Scientist: The target is an acylphosphatase from the Parcubacteria group: MRASILISGKVQGVFFRVSGLSLAQRFGLKCITKNKSDGTVQFIVGGEGINIEKFISWCNGGPPLAKVINVEVTWLNSLPKTDRSQAEK

The starting binder is a nanobody, numbered sequentially along its chain: QVQLVESGGGLVQAGGTLKLSCAASGSISEDSFLAWYRQAPGKQRELVASIEGDGDTDYADSVKGRFTISKDNAENTLYLRMNSLKPEDTAVYYCKAFDFREFDINEYWGQGTQVTVSS

Co-folded model of the target and the binder:
Amino acid sequence: MRASILISGKVQGVFFRVSGLSLAQRFGLKCITKNKSDGTVQFIVGGEGINIEKFISWCNGGPPLAKVINVEVTWLNSLPKTDRSQAEK
Amino acid sequence: QVQLVESGGGLVQAGGTLKLSCAASGSISEDSFLAWYRQAPGKQRELVASIEGDGDTDYADSVKGRFTISKDNAENTLYLRMNSLKPEDTAVYYCKAFDFREFDINEYWGQGTQVTVSS
């Protein structure tokens, strides 16, 4: 399974990304992370769904210096390839 | 395989400057997250600074404005420039890399370099 996680708040400059990578490794998750220009932090995680859910739960609080306002999750592993009939969903 | 080797530690008086280097033996991706940690005697290892492949950086509050993390992808080397050193900066400094070339997070640590700041 794969998920895209977008985190808003006081979340850049507080070790969110490196802390998330450490946690993802402990959960056996594949992980890419990025600071976005709009001030959000993105994680893209892949692995077992139960471990992805644990990772998402951590994102709601983040590392000690973070102040998380919102966590937006998009699950990617069941998204169909775009064609005309599926692009209208 | 990646091996990380730190250098540049030593004894310095308070107010002094040191530049730590961490050379990677082997190839790491440009997307890799690189970080400096430190551990003082009897304390837990703590994050000091981190840098991502696009150059975004994070710093511990205790070092902001004094320390600068940087990297040189061509030399496969991570740096930490430490200015205005204080006795509380005394610690073993470790570099760490997260590498993503095989879709798994591979974590690598250096052996550490001692920094001692005398008052």

Colleague: All structures and binding outcomes here are computed predictions, not measurements.

Scientist: Does changing the binder's serine 50 to tyrosine and aspartate 58 to isoleucine hurt predicted binding?

Colleague: Yes, badly. In CDR2, Ser50 rests against target Phe15 and Val18, while Asp58 touches Gly13 and hydrogen-bonds to Phe15's backbone. The candidate has no reliable pose. Tyrosine may crowd the site, and isoleucine's side chain cannot hydrogen-bond.

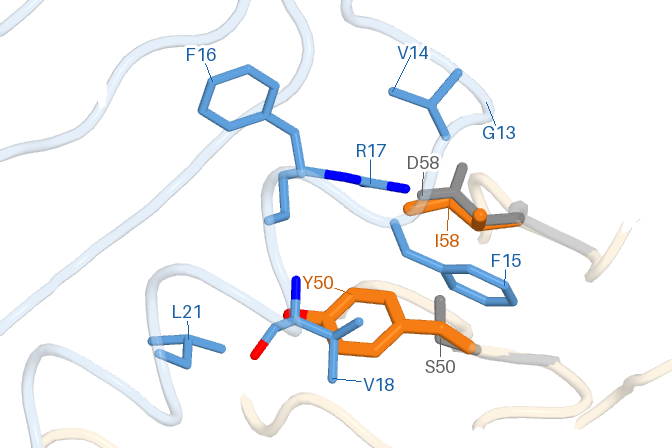
Tyr50 and Ile58 overlaid on the starting pose near target Phe15 and Val18, with old side chains gray, new ones orange and target residues blue. The close-ups each come from a single predicted structure, whose polar contacts are dashed; the text follows the consensus of the predictions, so the two can differ.

Scientist: Is predicted binding worse or better with phenylalanine 33 to tyrosine?

Colleague: Worse. Phe33, in CDR1, lies against target Arg17, Leu21 and Thr33, and with tyrosine the placement becomes uncertain. The added hydroxyl may not fit there.

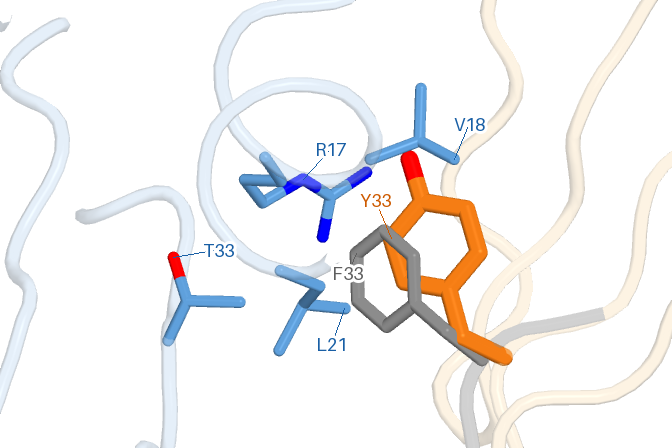
Phenylalanine 33 to tyrosine, beside target Arg17, Leu21 and Thr33.

Scientist: With aspartate 54 to tyrosine and glutamate 107 to tyrosine, is the candidate expected to bind less or more avidly than the running best?

Colleague: About equally, in the model. Tyr54 reaches target Lys89, where aspartate had no steady partner, and Tyr107 leans on target Gln25 as glutamate did. The binder's Lys96 moves its hydrogen bond from target Ser22 to Gln25, and its Glu52 stops packing against Arg17. Gains and losses may cancel, and neither change is kept.

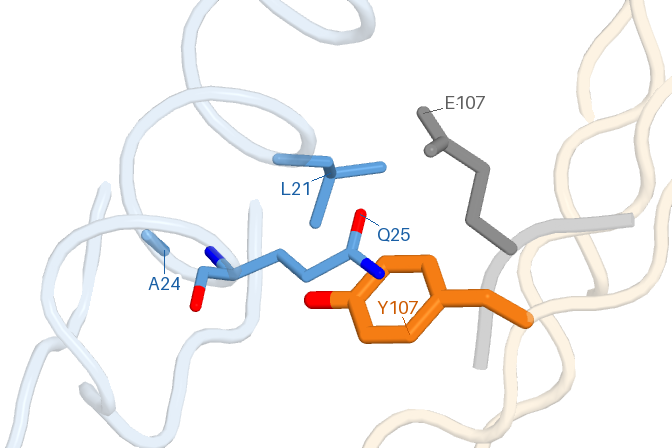
Glutamate 107 to tyrosine, near target Gln25.

Scientist: If the running best acquires glutamate 52 to leucine and tyrosine 59 to phenylalanine, which way does predicted binding move?

Colleague: Downward, with no dependable pose. Glu52 forms a salt bridge with target Arg17, which leucine cannot do. Tyr59 only grazes target Phe15, so the lost charge is the likelier cause.

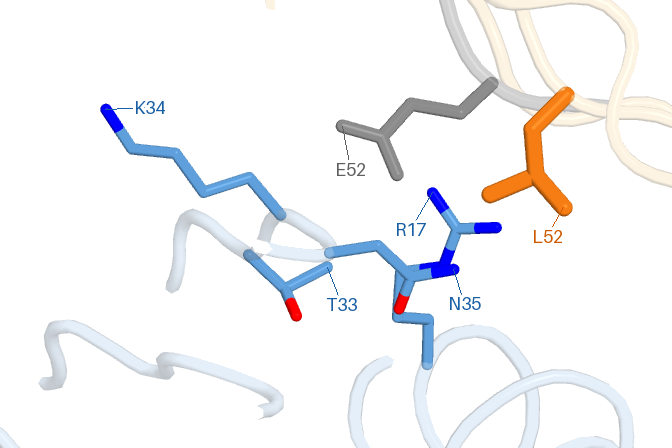
Glutamate 52 to leucine, near target Arg17.

Scientist: Do aspartate 58 to leucine and isoleucine 105 to histidine weaken modelled binding?

Colleague: Yes, greatly, and the pose is unresolved. Leucine gives up Asp58's hydrogen bond to the target backbone. Histidine puts a polar ring where Ile105, in CDR3, nestles against target Leu21, Ala24 and Cys31. Either could be responsible.

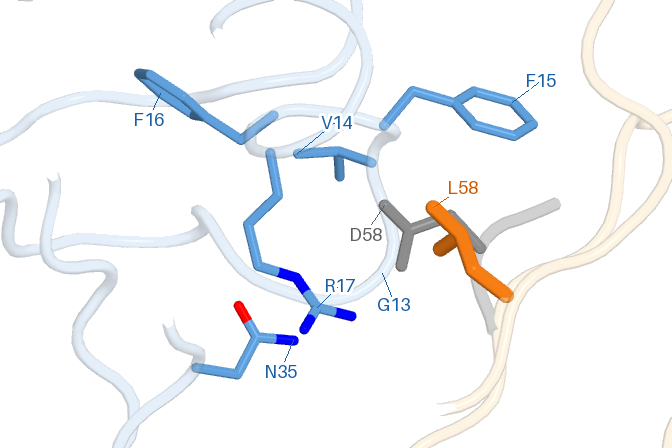
Aspartate 58 to leucine, near target Gly13 and Phe15.

Scientist: Does the prediction get worse or better with aspartate 54 to glutamate and aspartate 58 to tyrosine?

Colleague: Much worse, with no trustworthy placement. Asp54 has no steady contact to lose, so suspicion falls on position 58, where a bulky ring replaces a short carboxylate beside the target's Gly13–Phe15 loop.

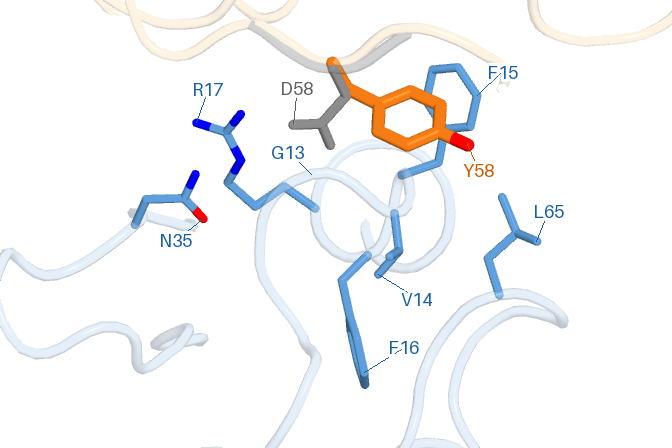
Tyr58 overlaid on the starting pose near target Gly13 and Phe15.

Scientist: Would phenylalanine 103 to asparagine with isoleucine 105 to leucine bind less or more avidly in the model?

Colleague: Far less avidly, by prediction, and the binder finds no clear position. Asparagine removes the CDR3 ring resting on target Lys30. Leucine stays hydrophobic but presents a different shape to target Leu21 and Ala24. Their effects can't be separated.

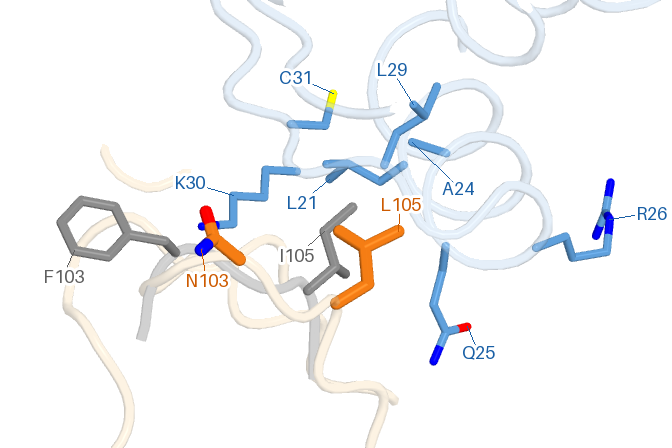
Asn103 and Leu105 overlaid on the starting pose near target Lys30, Leu21 and Ala24.

Scientist: Suppose we add serine 50 to leucine and aspartate 104 to asparagine. Where does predicted binding go?

Colleague: Sharply downward, without a settled pose. Asp104 only brushes target Lys30, though its charge could matter. Leucine, like tyrosine earlier, enlarges position 50, suggesting there is little room against target Phe15 and Val18.

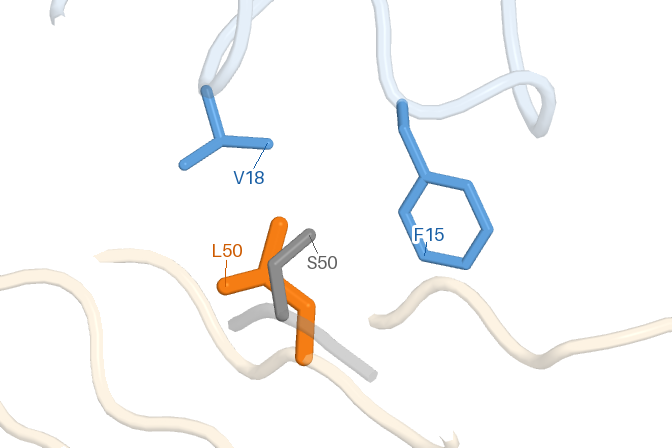
Serine 50 to leucine, beside target Phe15 and Val18.

Scientist: Does phenylalanine 33 to histidine hurt predicted binding?

Colleague: No, it is essentially unchanged. Histidine keeps the contact with target Leu21 but loses those with Arg17 and Thr33. A compact, flat ring seems an adequate substitute, but the starting design remains the running best.

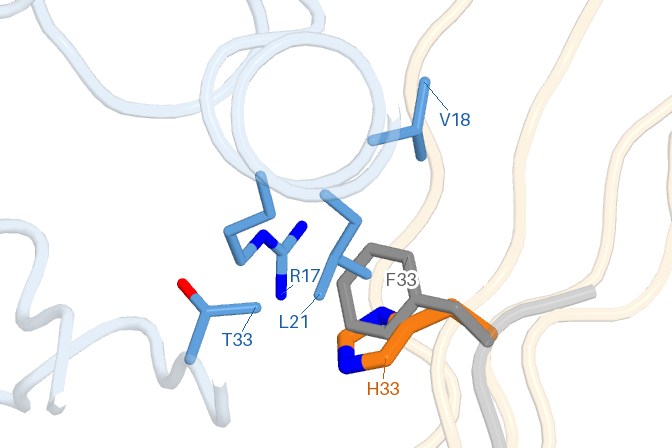
Phenylalanine 33 to histidine, near target Arg17, Leu21 and Thr33.

Scientist: Is computed binding worse or better with phenylalanine 33 to serine and isoleucine 105 to tyrosine?

Colleague: Worse, and the docking is uncertain. Both original residues touch target Leu21. Serine probably leaves a gap on one side of it, while tyrosine may overfill the space toward Ala24 and Cys31.

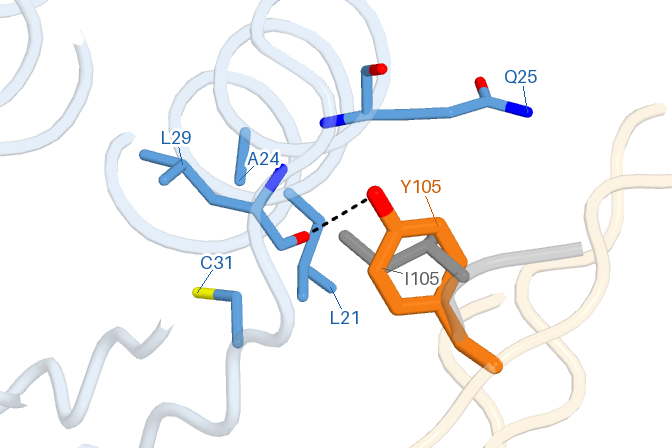
Isoleucine 105 to tyrosine, near target Leu21, Ala24 and Cys31.

Scientist: With aspartate 56 to asparagine and aspartate 58 to glutamate, is the expected binding less or more avid?

Colleague: Less avid, the model says, and it offers no firm pose. Asparagine cannot keep Asp56's salt bridge with target Arg17. Glutamate preserves the charge at 58, but its extra length may misplace the hydrogen bond to target Phe15.

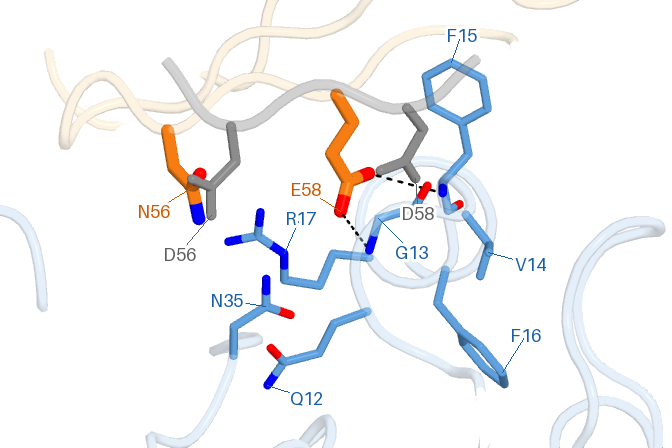
Aspartate 56 to asparagine and aspartate 58 to glutamate, near target Arg17 and Phe15.

Scientist: If the running best takes only isoleucine 105 to serine, which way does the prediction move?

Colleague: Steeply downward, with no convincing pose. This isolates position 105. A small polar side chain presumably cannot cover the hydrophobic patch of target Leu21, Ala24 and Cys31 as isoleucine does.

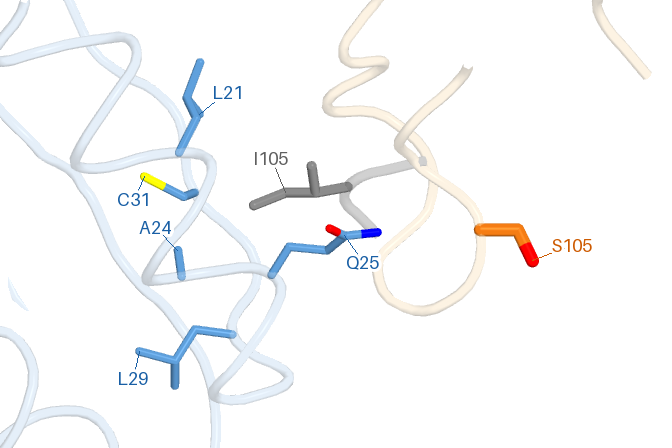
Ser105 overlaid on the starting pose near target Leu21, Ala24 and Cys31.

Scientist: Does phenylalanine 100 to tryptophan harm modelled binding?

Colleague: Yes, severely, and the complex becomes ill-defined. Phe100 only skims target Leu21 and Cys31, so lost contacts hardly explain it. The larger ring might clash or disturb CDR3's shape.

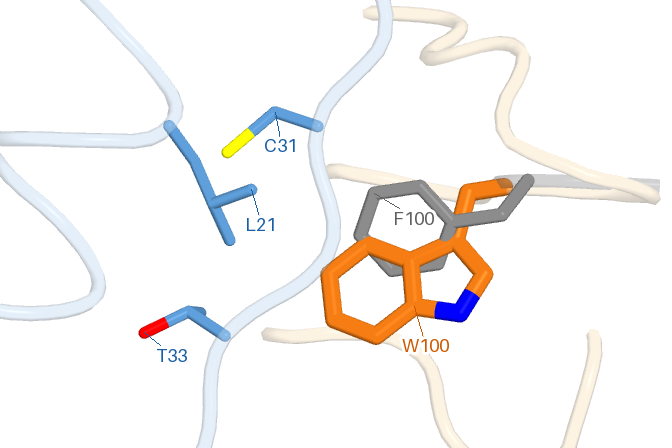
Phenylalanine 100 to tryptophan, near target Leu21 and Cys31.

Scientist: Is predicted binding worse or better with glutamate 52 to leucine and glutamate 107 to histidine?

Colleague: Much worse, again without a reliable pose. Leucine removes the salt bridge to target Arg17, and histidine alters the contact with target Gln25. Tyrosine was tolerated at 107, whereas both Leu52 candidates fall, which points toward position 52 without ruling out the histidine.

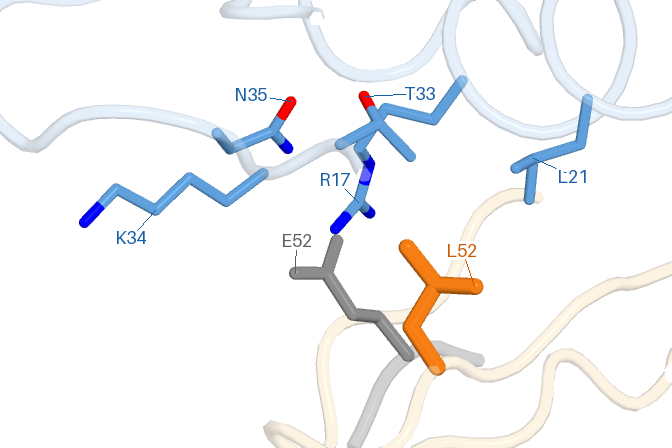
Glutamate 52 to leucine, beside target Arg17 and Thr33.

Scientist: Is a candidate with phenylalanine 98 to tyrosine and phenylalanine 100 to isoleucine expected to bind less or more avidly?

Colleague: Far more avidly, by prediction, so it becomes the running best. Tyr98, in CDR3, keeps the ring's contacts with target Val18, Leu21 and Ser22 and adds a hydrogen bond to Ser22. Ile100 sits against Leu21, which phenylalanine only skimmed, although the binder's Ile105 loses touch with target Cys31. A satisfied hydroxyl and a closer hydrophobic fit are both plausible reasons, and neither change is isolated.

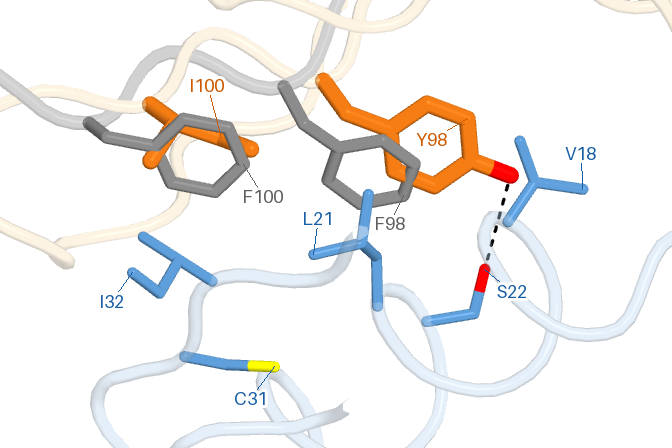
Phenylalanine 98 to tyrosine and phenylalanine 100 to isoleucine, near target Leu21 and Ser22.

Scientist: If that design acquires glutamate 52 to aspartate, where does predicted binding go?

Colleague: Upward, and the change is carried forward. Aspartate keeps the salt bridge to target Arg17, though it no longer packs against it. The shorter side chain may hold the charge with less flexibility to lose, but the contacts alone don't explain the gain.

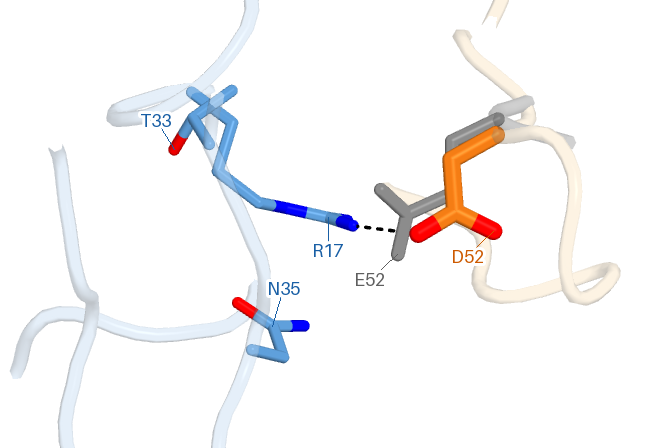
Glutamate 52 to aspartate, beside target Arg17.

Scientist: Do phenylalanine 33 to aspartate and phenylalanine 103 to glutamine hurt computed binding?

Colleague: Yes, heavily, leaving no credible pose. In the running best, Phe33 covers target Arg17, Val18, Leu21 and Thr33. Phe103 now lies against target Lys30, Ile32 and Ile44, and its backbone hydrogen-bonds to Cys31's. Polar replacements probably leave both surfaces poorly covered.

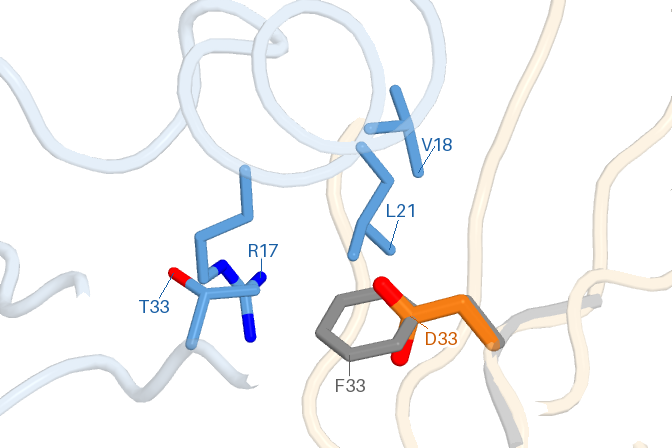
Asp33 overlaid on the running best's pose near target Arg17, Val18 and Leu21.

Scientist: Does the prediction get worse or better with phenylalanine 33 to lysine?

Colleague: Much worse, and the placement is doubtful. Lysine replaces a flat ring with a flexible chain and brings positive charge near target Arg17, so poor packing and repulsion could both contribute.

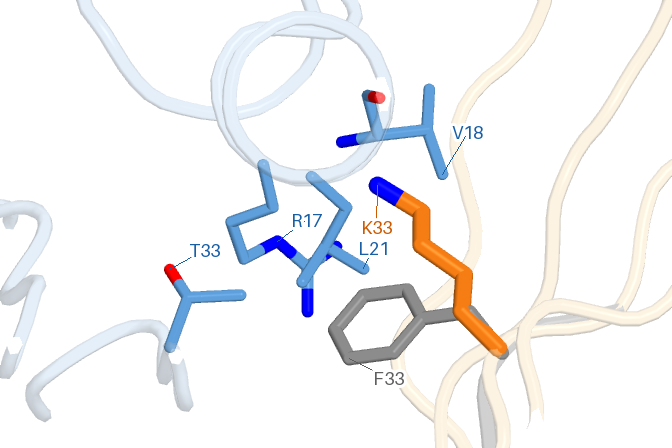
Lys33 overlaid on the running best's pose near target Arg17 and Leu21.

Scientist: With phenylalanine 33 to histidine and aspartate 56 to asparagine, is modelled binding less or more avid?

Colleague: More avid, in the prediction, and both changes are kept. His33 retains phenylalanine's contacts and adds a hydrogen bond to target Thr33's backbone. Asp56 by now only grazes target Arg17 and Asn35, as does asparagine, so there is no salt bridge to lose. The binder's Asp31 also meets target Ile32, and its Ile105 regains Cys31. Histidine alone made little difference in the starting design, so the gain may depend on the intervening changes or on Asn56.

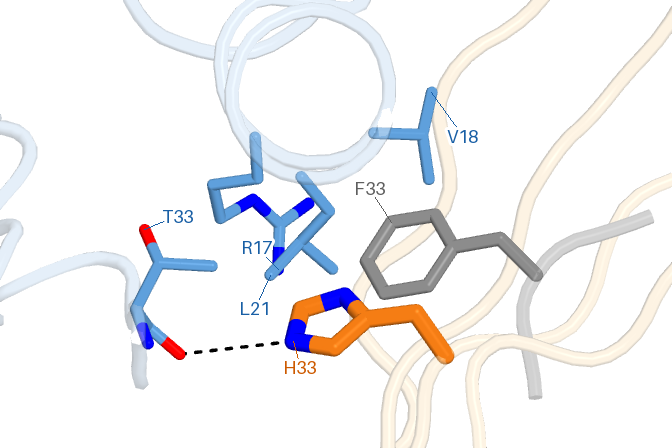
Phenylalanine 33 to histidine, near target Arg17, Leu21 and Thr33.

Scientist: Which design is best overall?

Colleague: That last one, carrying His33, Asp52, Asn56, Tyr98 and Ile100. It has a confidently modelled interface and is predicted to bind far better than the start. Its sequence is: QVQLVESGGGLVQAGGTLKLSCAASGSISEDSHLAWYRQAPGKQRELVASIDGDGNTDYADSVKGRFTISKDNAENTLYLRMNSLKPEDTAVYYCKAYDIREFDINEYWGQGTQVTVSS

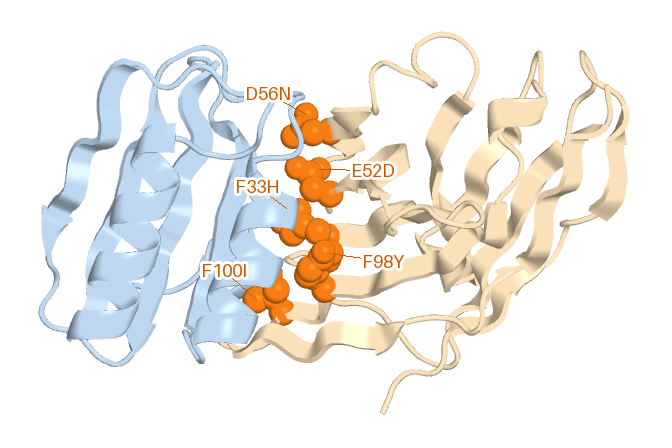
The final complex, with the target pale blue, the binder pale orange and changed side chains as orange spheres.

Scientist: What does this target want from a binder?

Colleague: The predictions favor close packing along the target helix bearing Val18, Leu21 and Ala24, with well-placed polar partners around it. On the binder, that means a compact ring at 33, isoleucine at 105, and the pairing of Tyr98, which hydrogen-bonds to target Ser22, with Ile100. Phe103 extends the interface over the target's Lys30–Ile32 strand. Target Arg17 is best met by aspartate at binder position 52, and the Phe15 loop by Asp58, with a small Ser50 alongside.

They disfavor tyrosine or lysine at 33, tryptophan at 100 and serine at 105. On the weaker evidence of paired changes, they also argue against enlarging 50, removing the charge at 52, or replacing Asp58 or Phe103.